One tyrosine stands out in the patch of target surface considered here. It is the only aromatic side chain there, and its neighbors are mostly charged. The target is ribosome small subunit-dependent GTPase A from Bacillota, an enzyme that helps the small ribosomal subunit mature; the chain shown may be just one domain of it.

Target sequence: MNKIDMYSVGLTERFVEEAKIYEGLNTGRISSQYKDLYKVITAAGELTAEISGKFRYHARAMSEYPAVGDFVMLDRTDNSTGNGVIHHVLTRKSAFARKVAGTTNDMQIVAANIDIVASQSRRAKFSNRLRKI

The tyrosine is Y7. Helices also supply the acids E13, E17 and E18, the bases R14 and K20, and the greasy I21. Loops add L11, T12, T91 and K93. A binder therefore meets both signs of charge at close quarters, with a few places for hydrophobic contact.

The binder is a nanobody, a single antibody domain that usually grips its target through three loops, CDR1, CDR2 and CDR3. Its residues are numbered sequentially along the chain, not by an antibody scheme.

Starting nanobody: QVQLQESGGGLVQPGGSLRLSCAASGSISSDNFMGWYRQTPGNQRELVATIFSDGVTIYADSLKGRFTISRENAENTVYLQMNSLKPEDTAIYYCKYSRLKPTKYNPSYWGQGTQVTVSS

This is the structural model for those sequences.
Amino acid sequence: MNKIDMYSVGLTERFVEEAKIYEGLNTGRISSQYKDLYKVITAAGELTAEISGKFRYHARAMSEYPAVGDFVMLDRTDNSTGNGVIHHVLTRKSAFARKVAGTTNDMQIVAANIDIVASQSRRAKFSNRLRKI
Amino acid sequence: QVQLQESGGGLVQPGGSLRLSCAASGSISSDNFMGWYRQTPGNQRELVATIFSDGVTIYADSLKGRFTISRENAENTVYLQMNSLKPEDTAIYYCKYSRLKPTKYNPSYWGQGTQVTVSS
């Protein structure tokens, strides 16, 4: 088994402490998103996951959905039994957001918890997401 | 290296309020978090609330709205304002301190605990 040092992909005690609220769940970091599916890095490796139905039912804004760089709590660490289920998004330290096209005031989180020295460097932000966390 | 001194516990009637405080002394980092846990007999300590040195707060879902955590960074002191207290809030409340680091080596420091008893 290839264990991943979660501190090498950006885990800090900030997120470790928050994760303790969610007994029985596993911590991961969103590495990519496409449509309704997410790739999530855990200590046991990367897996494909989707949000829970309860999460979707309670979400009120696009900014509440998981985004690249978010730390999340999910039910499993591999895909041997199907897609993982994301139950919670941990509180963000930082976020880059954009206005959602075709809406009046809805915002989407483009990236979260990225240690970006120059916030004006939007291109570097995208190129740094997986390879720099 | 870090010592924590809790105070403010005691006996209070249901519906009452208490304010806990915890002062940290010793080798205090500028980037840290402090918080409160509570424990009843036969159970593990449970997180009540945490506040980070930058002011971000985290609350256990069941306690949000009645309890408020705050801190005074200049004196490394954290406070827990507990309102509308119920008998089920009876527990020993422990202060916790830890440094924030990019590594996996963050020792946790704990106070001795302060008893809160809610009963008529």

The structures and binding effects described here were all computed, judged by how favorably a model rated each interface, and none was measured. The starting design had no reliable predicted pose, so its contacts could not be read. Each mutant below was made from the running best at that point.

## I58M

This edit replaced isoleucine with methionine at position 58, in CDR2. It was predicted to diminish binding, so I58 stayed.

Neither version gave a pose firm enough to show what the residue touched. Both side chains are hydrophobic, and methionine is the longer and more flexible. With no trustworthy contacts before or after, the structures can't explain the drop.

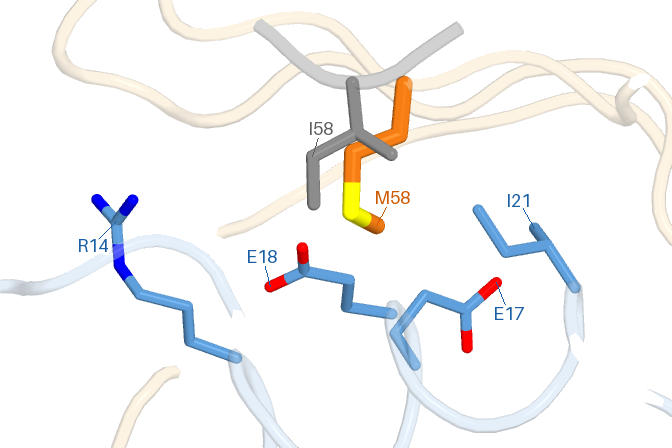
Close-up of I58M, with the old side chain in gray, the new one in orange and target residues R14, E17, E18 and I21 in blue. Only one of the repeated predictions is pictured each time, with dashes for its possible hydrogen bonds; the discussion ignores those that don't recur across predictions.

## L100V

Here leucine became valine at position 100, in CDR3. The edit was predicted to boost binding, and V100 was carried forward into a new running best.

The leucine's contacts were unknown because the starting pose was unreliable. In the mutant, V100 lay against the target's R14. Valine is smaller than leucine, and perhaps the shorter side chain fitted better beside R14, though there is no dependable earlier pose to compare.

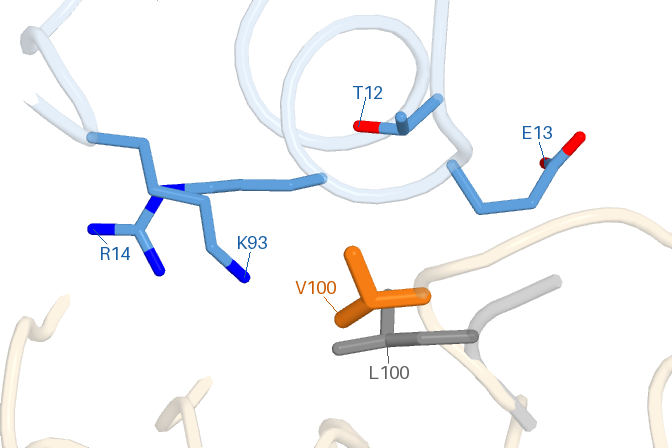
Close-up of L100V with target residues T12, E13, R14 and K93.

## K101E

The next edit swapped lysine for glutamate at position 101, beside V100 in CDR3, reversing the charge. It was predicted to boost binding again, and E101 joined V100 in the running best.

K101 had made no steady contact with the target. E101 managed only a glancing one with T12, while the neighboring P102 lost some of its own contact with T12. On contacts alone, little was gained, so they don't explain the improvement.

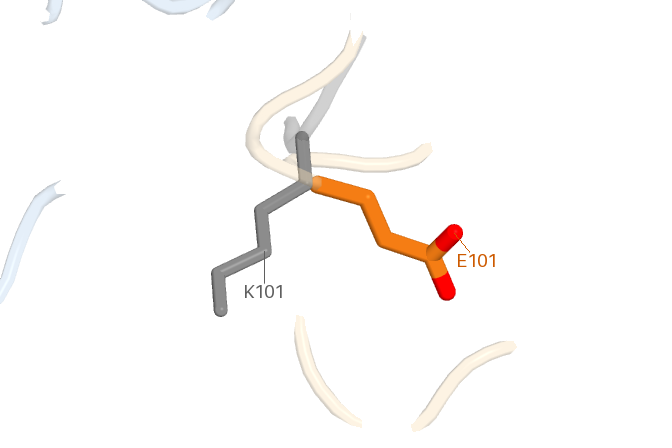
Close-up of K101E, where no target residue is close enough to be drawn.

## S108K

This mutant carried lysine in place of serine at position 108, toward the end of CDR3. Binding was predicted to stay about the same, and S108 was kept.

S108 had no steady target contact. K108 reached E13 and formed a salt bridge with it, a natural pairing of opposite charges, and the binder's K104 came to rest against Y7. The contacts don't say why these additions brought no predicted benefit. They do show that a new salt bridge in a model is no guarantee of a better design.

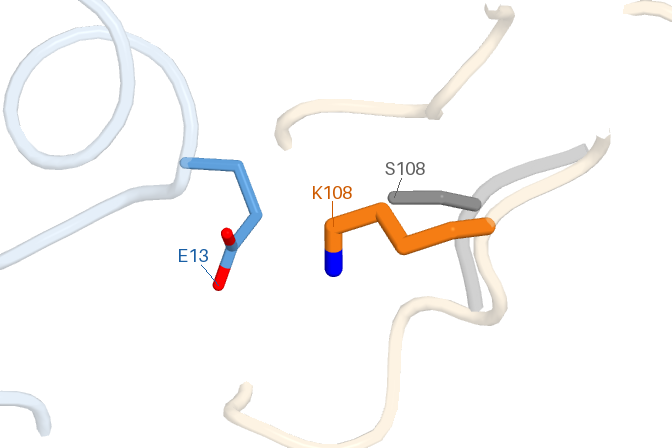
Close-up of S108K with target residue E13.

## T50H

Threonine gave way to histidine at position 50, in CDR2. The edit was predicted to diminish binding by a large margin, and it was dropped.

T50 had been hydrogen-bonded to E17 and in close contact with it. With H50, the confident pose disappeared, and that contact could no longer be read. Histidine is much bulkier than threonine, so it may simply have been too large for the space beside E17.

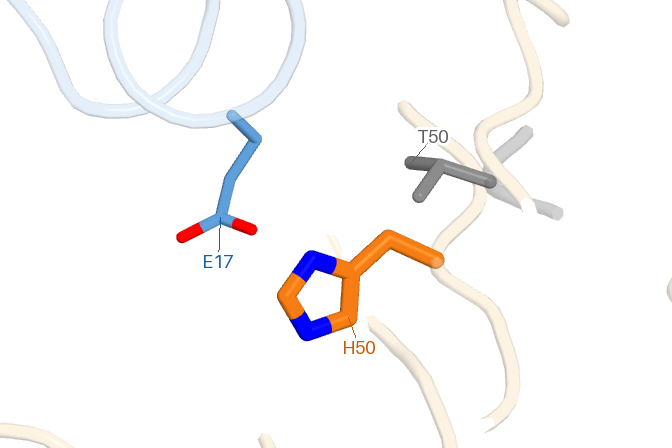
Close-up of T50H with target residue E17.

## T50S

The same position was then given serine, which keeps threonine's hydroxyl but lacks its methyl group. Binding was predicted to be essentially unchanged, and T50 remained in the running best.

S50 kept both the hydrogen bond to E17 and the close contact with it. That suggests a small side chain with a hydroxyl is enough here, and that the methyl group matters little.

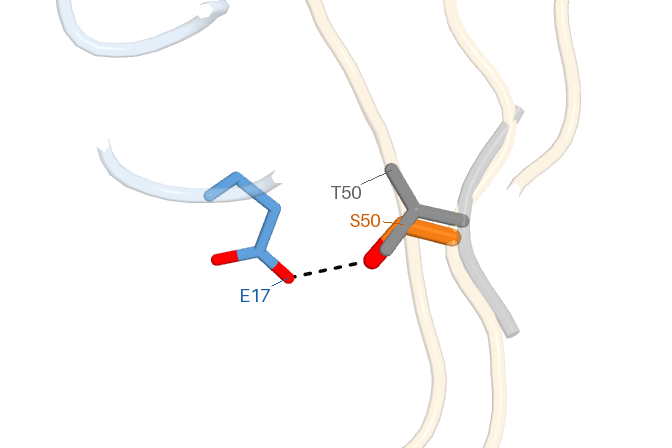
Close-up of T50S with target residue E17.

## F33Y

At position 33, in CDR1, phenylalanine became tyrosine, a change that adds one hydroxyl to the ring. It was predicted to diminish binding severely, and F33 was retained.

F33 had rested against E13 and E17. Y33 kept both contacts and gained a hydrogen bond to E17, while K104 moved against Y7. On paper the mutant had more to hold on with. The added hydroxyl is polar and takes up room, and its cost may have outweighed the new bond.

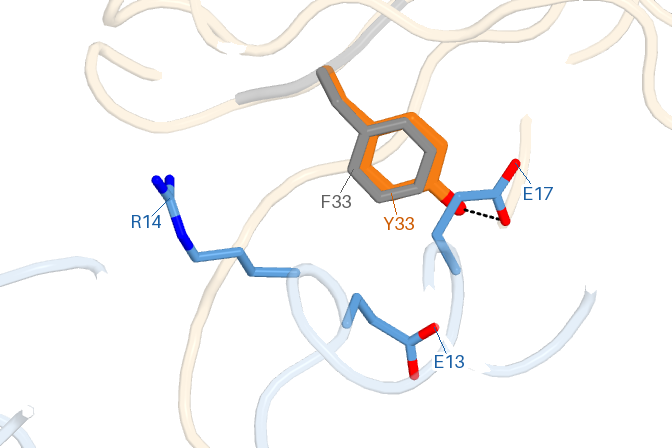
Close-up of F33Y with target residues E13, R14 and E17.

## P102L

Leucine replaced proline at position 102, in CDR3. This edit was predicted to diminish binding, and the running best kept P102.

P102 had only brushed T12. L102 made an equally slight contact, now with Y7. One thin contact was traded for another, which doesn't account for the loss by itself. Leucine's longer side chain may have been awkward to fit at this point in the loop.

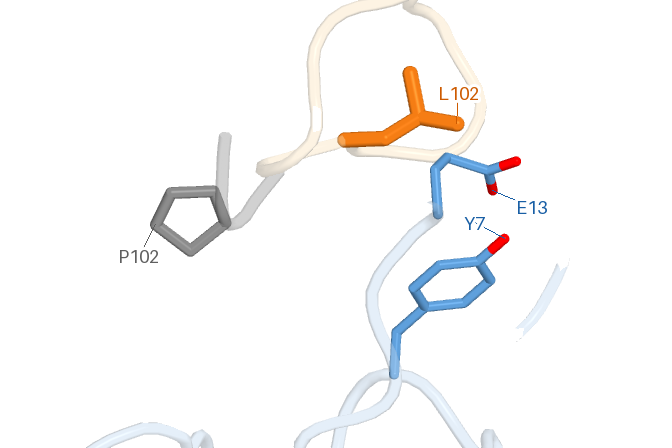
Close-up of P102L, with the old binder laid onto the new pose, and target residues Y7 and E13.

## K104R

This edit exchanged lysine for arginine at position 104, in CDR3, keeping the positive charge. Binding was predicted to hold about level, and K104 stayed.

In the running best, K104 formed a salt bridge with the target's D5. R104 lost that bridge and made just a light contact with Y7. Since the prediction hardly moved, the bridge to D5 was probably not doing much of the work.

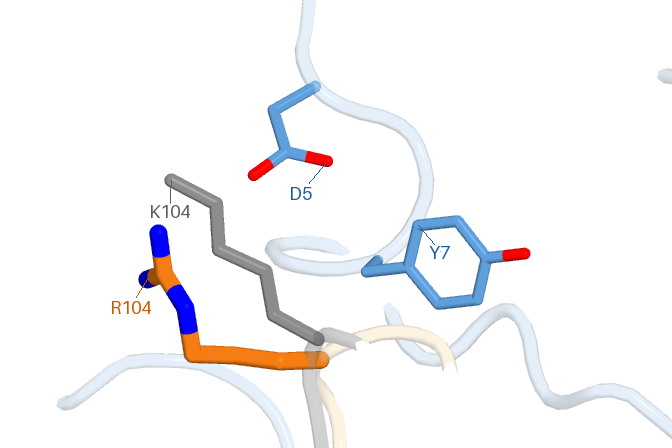
Close-up of K104R with target residues D5 and Y7.

## N106S

Asparagine was changed to serine at position 106, also in CDR3. The mutant was predicted to bind about as well as the running best, which went forward unchanged.

N106 had only a marginal contact with E13, and S106 had much the same. Elsewhere, V100 gained contact with T12. Both side chains are small and polar, which may be why the swap was tolerated.

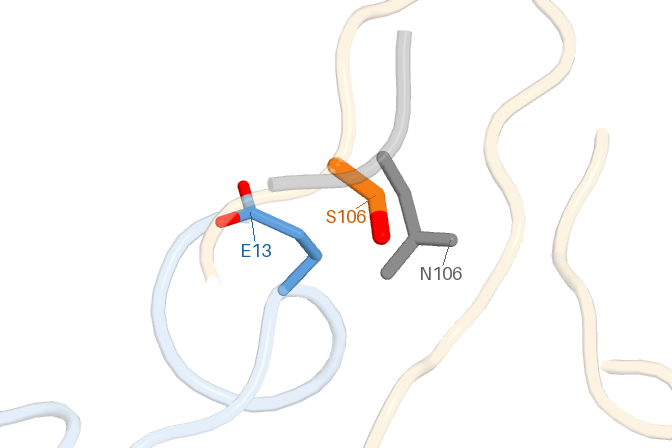
Close-up of N106S with target residue E13.

## F33N

Position 33 came up again, this time with asparagine replacing phenylalanine. The edit was predicted to diminish binding drastically, and F33 was kept.

The contacts F33 made with E13 and E17 could not be traced in the mutant, which had no reliable pose. Asparagine is smaller, polar and not aromatic. Together with the tyrosine result, this suggests that the position favors a ring without added polarity.

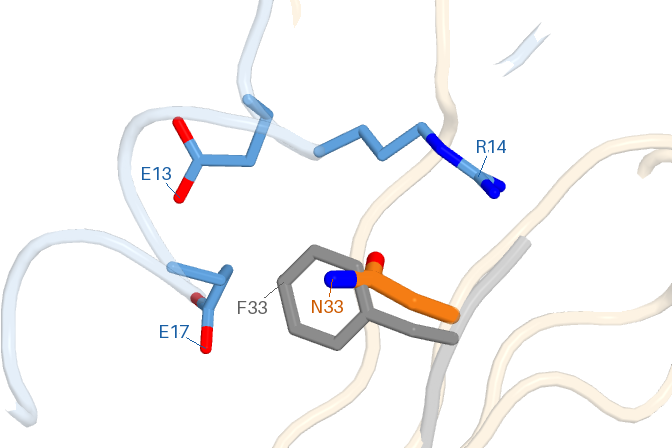
Close-up of F33N with target residues E13, R14 and E17.

## D31G

In CDR1, aspartate became glycine at position 31, which removed the side chain and its negative charge. Binding was predicted to diminish greatly, so D31 stayed.

D31 had formed a salt bridge with K93, a target lysine in a loop. G31 has nothing to offer that positive charge, and the confident pose was lost as well. The missing charge pair is a likely part of the reason.

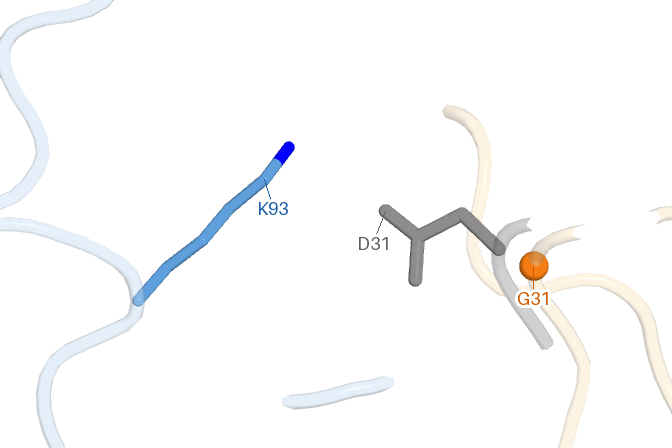
Close-up of D31G with target residue K93.

## P102G

Position 102 was revisited, with glycine replacing proline. The edit was predicted to boost binding, and G102 was carried forward alongside V100 and E101.

P102 had just skimmed T12. In the mutant, the backbones of E101, G102 and T103 all hydrogen-bonded to E13, and K104 settled against Y7. Glycine has no side chain, and that small size may have let this stretch of CDR3 come close to E13.

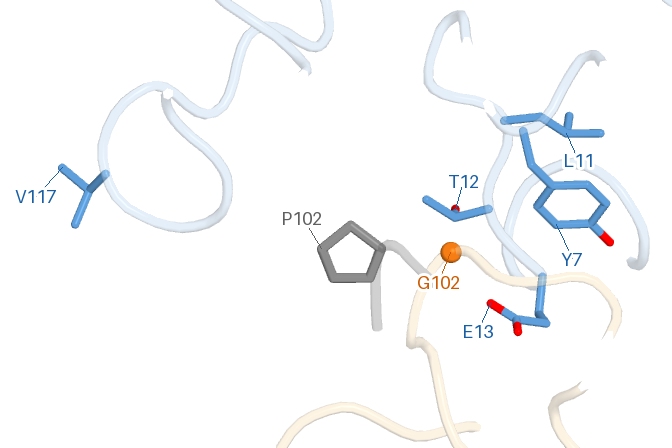
Close-up of P102G with target residues Y7, L11, T12, E13 and V117.

## K104P

Next, proline took the place of lysine at position 104. This was predicted to diminish binding, and K104 remained.

Both K104 and P104 rested against Y7, so that contact survived. What changed was nearby: the backbone hydrogen bonds from E101, G102 and T103 to E13 were gone, and a single backbone-to-backbone bond between V100 and E13 appeared. Proline also lacks lysine's positive charge. The lost bonds to E13 probably account for some of the drop.

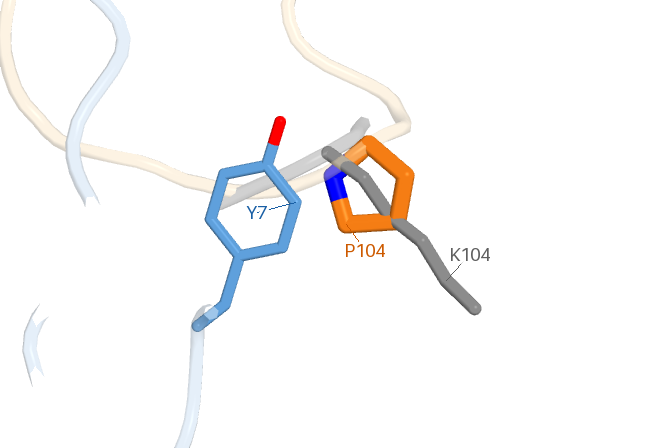
Close-up of K104P with target residue Y7.

## N106F

Position 106 was changed once more, from asparagine to phenylalanine. The edit was predicted to diminish binding, and N106 was kept.

In the new running best, N106 had a fuller role than before, with a hydrogen bond to E13 and close contact with it. F106 only grazed E13, and its side chain cannot hydrogen-bond in the same way. The backbone bonds from E101, G102 and T103 to E13 vanished too, while T103 turned to Y7 and G10, with its side chain hydrogen-bonding to the backbone of Y7. Losing a polar partner for E13 probably hurt.

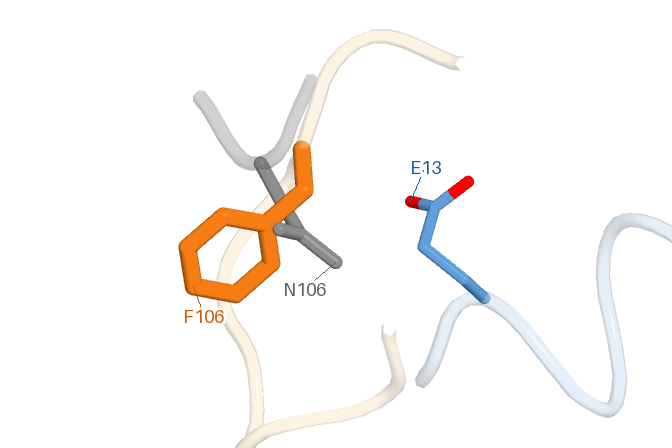
Close-up of N106F with target residue E13.

## E101Y

Tyrosine replaced glutamate at position 101, trading a negative charge for a large aromatic ring. The edit was predicted to diminish binding by a wide margin, and E101 stayed.

E101 had met E13 through its backbone. Y101 leaned on T12 instead, and the bonds to E13 from G102, T103 and N106 were lost, leaving a backbone-to-backbone bond from V100. Tyrosine's bulk may have pushed the loop out of its arrangement around E13.

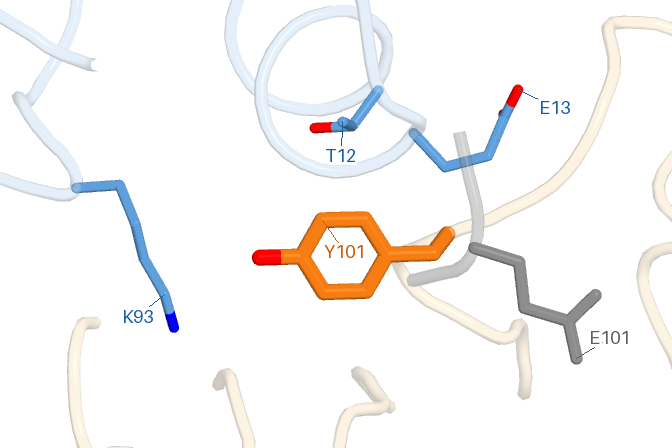
Close-up of E101Y with target residues T12, E13 and K93.

## The overall best

The best design overall was the one that combined L100V, K101E and P102G. It was predicted to bind far better than the starting nanobody, with moderate confidence in its interface.

Final nanobody: QVQLQESGGGLVQPGGSLRLSCAASGSISSDNFMGWYRQTPGNQRELVATIFSDGVTIYADSLKGRFTISRENAENTVYLQMNSLKPEDTAIYYCKYSRVEGTKYNPSYWGQGTQVTVSS

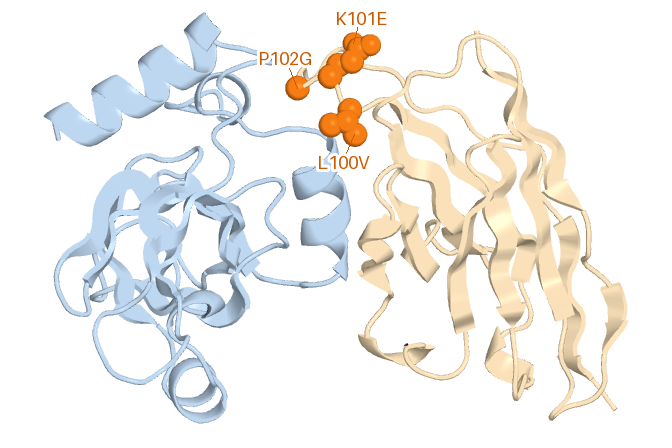
The whole final complex, with the target in pale blue, the binder in pale orange and the side chains that differ from the start as orange spheres.

## What this target wants from a binder

The predictions favor a binder that treats E13 and E17 as its main anchors. At E17, position 50 calls for a small side chain with a hydroxyl: threonine and serine did equally well, and histidine did badly. Y37 and K96 also engage E17 in the final model, by hydrogen bond and salt bridge, though neither was varied.

Position 33, which lies against both acids, wants plain phenylalanine. Tyrosine and asparagine were each predicted to be very costly, so added polarity is best avoided there. Position 31 wants a negative charge to pair with K93, although glycine was the only alternative tried. D54 makes a similar pairing with R14 in the model, but it was untested.

In CDR3, the predictions favor valine over leucine at 100, and glycine over proline at 102, where leucine did worse still. Glutamate was preferred to lysine and tyrosine at 101, for reasons its contacts leave unclear. Asparagine suits 106, beside E13; serine matched it before the loop gained its bonds to E13, and phenylalanine did worse afterward. At 104, lysine and arginine were interchangeable in the earlier loop, while proline was unfavorable in the later one.

At position 58, isoleucine was preferred to methionine. The broader caution is against bulk or rigidity that could disturb the CDR3 backbone near E13, and against counting contacts as proof. Extra bonds appeared in S108K and F33Y, and neither was predicted to bind better.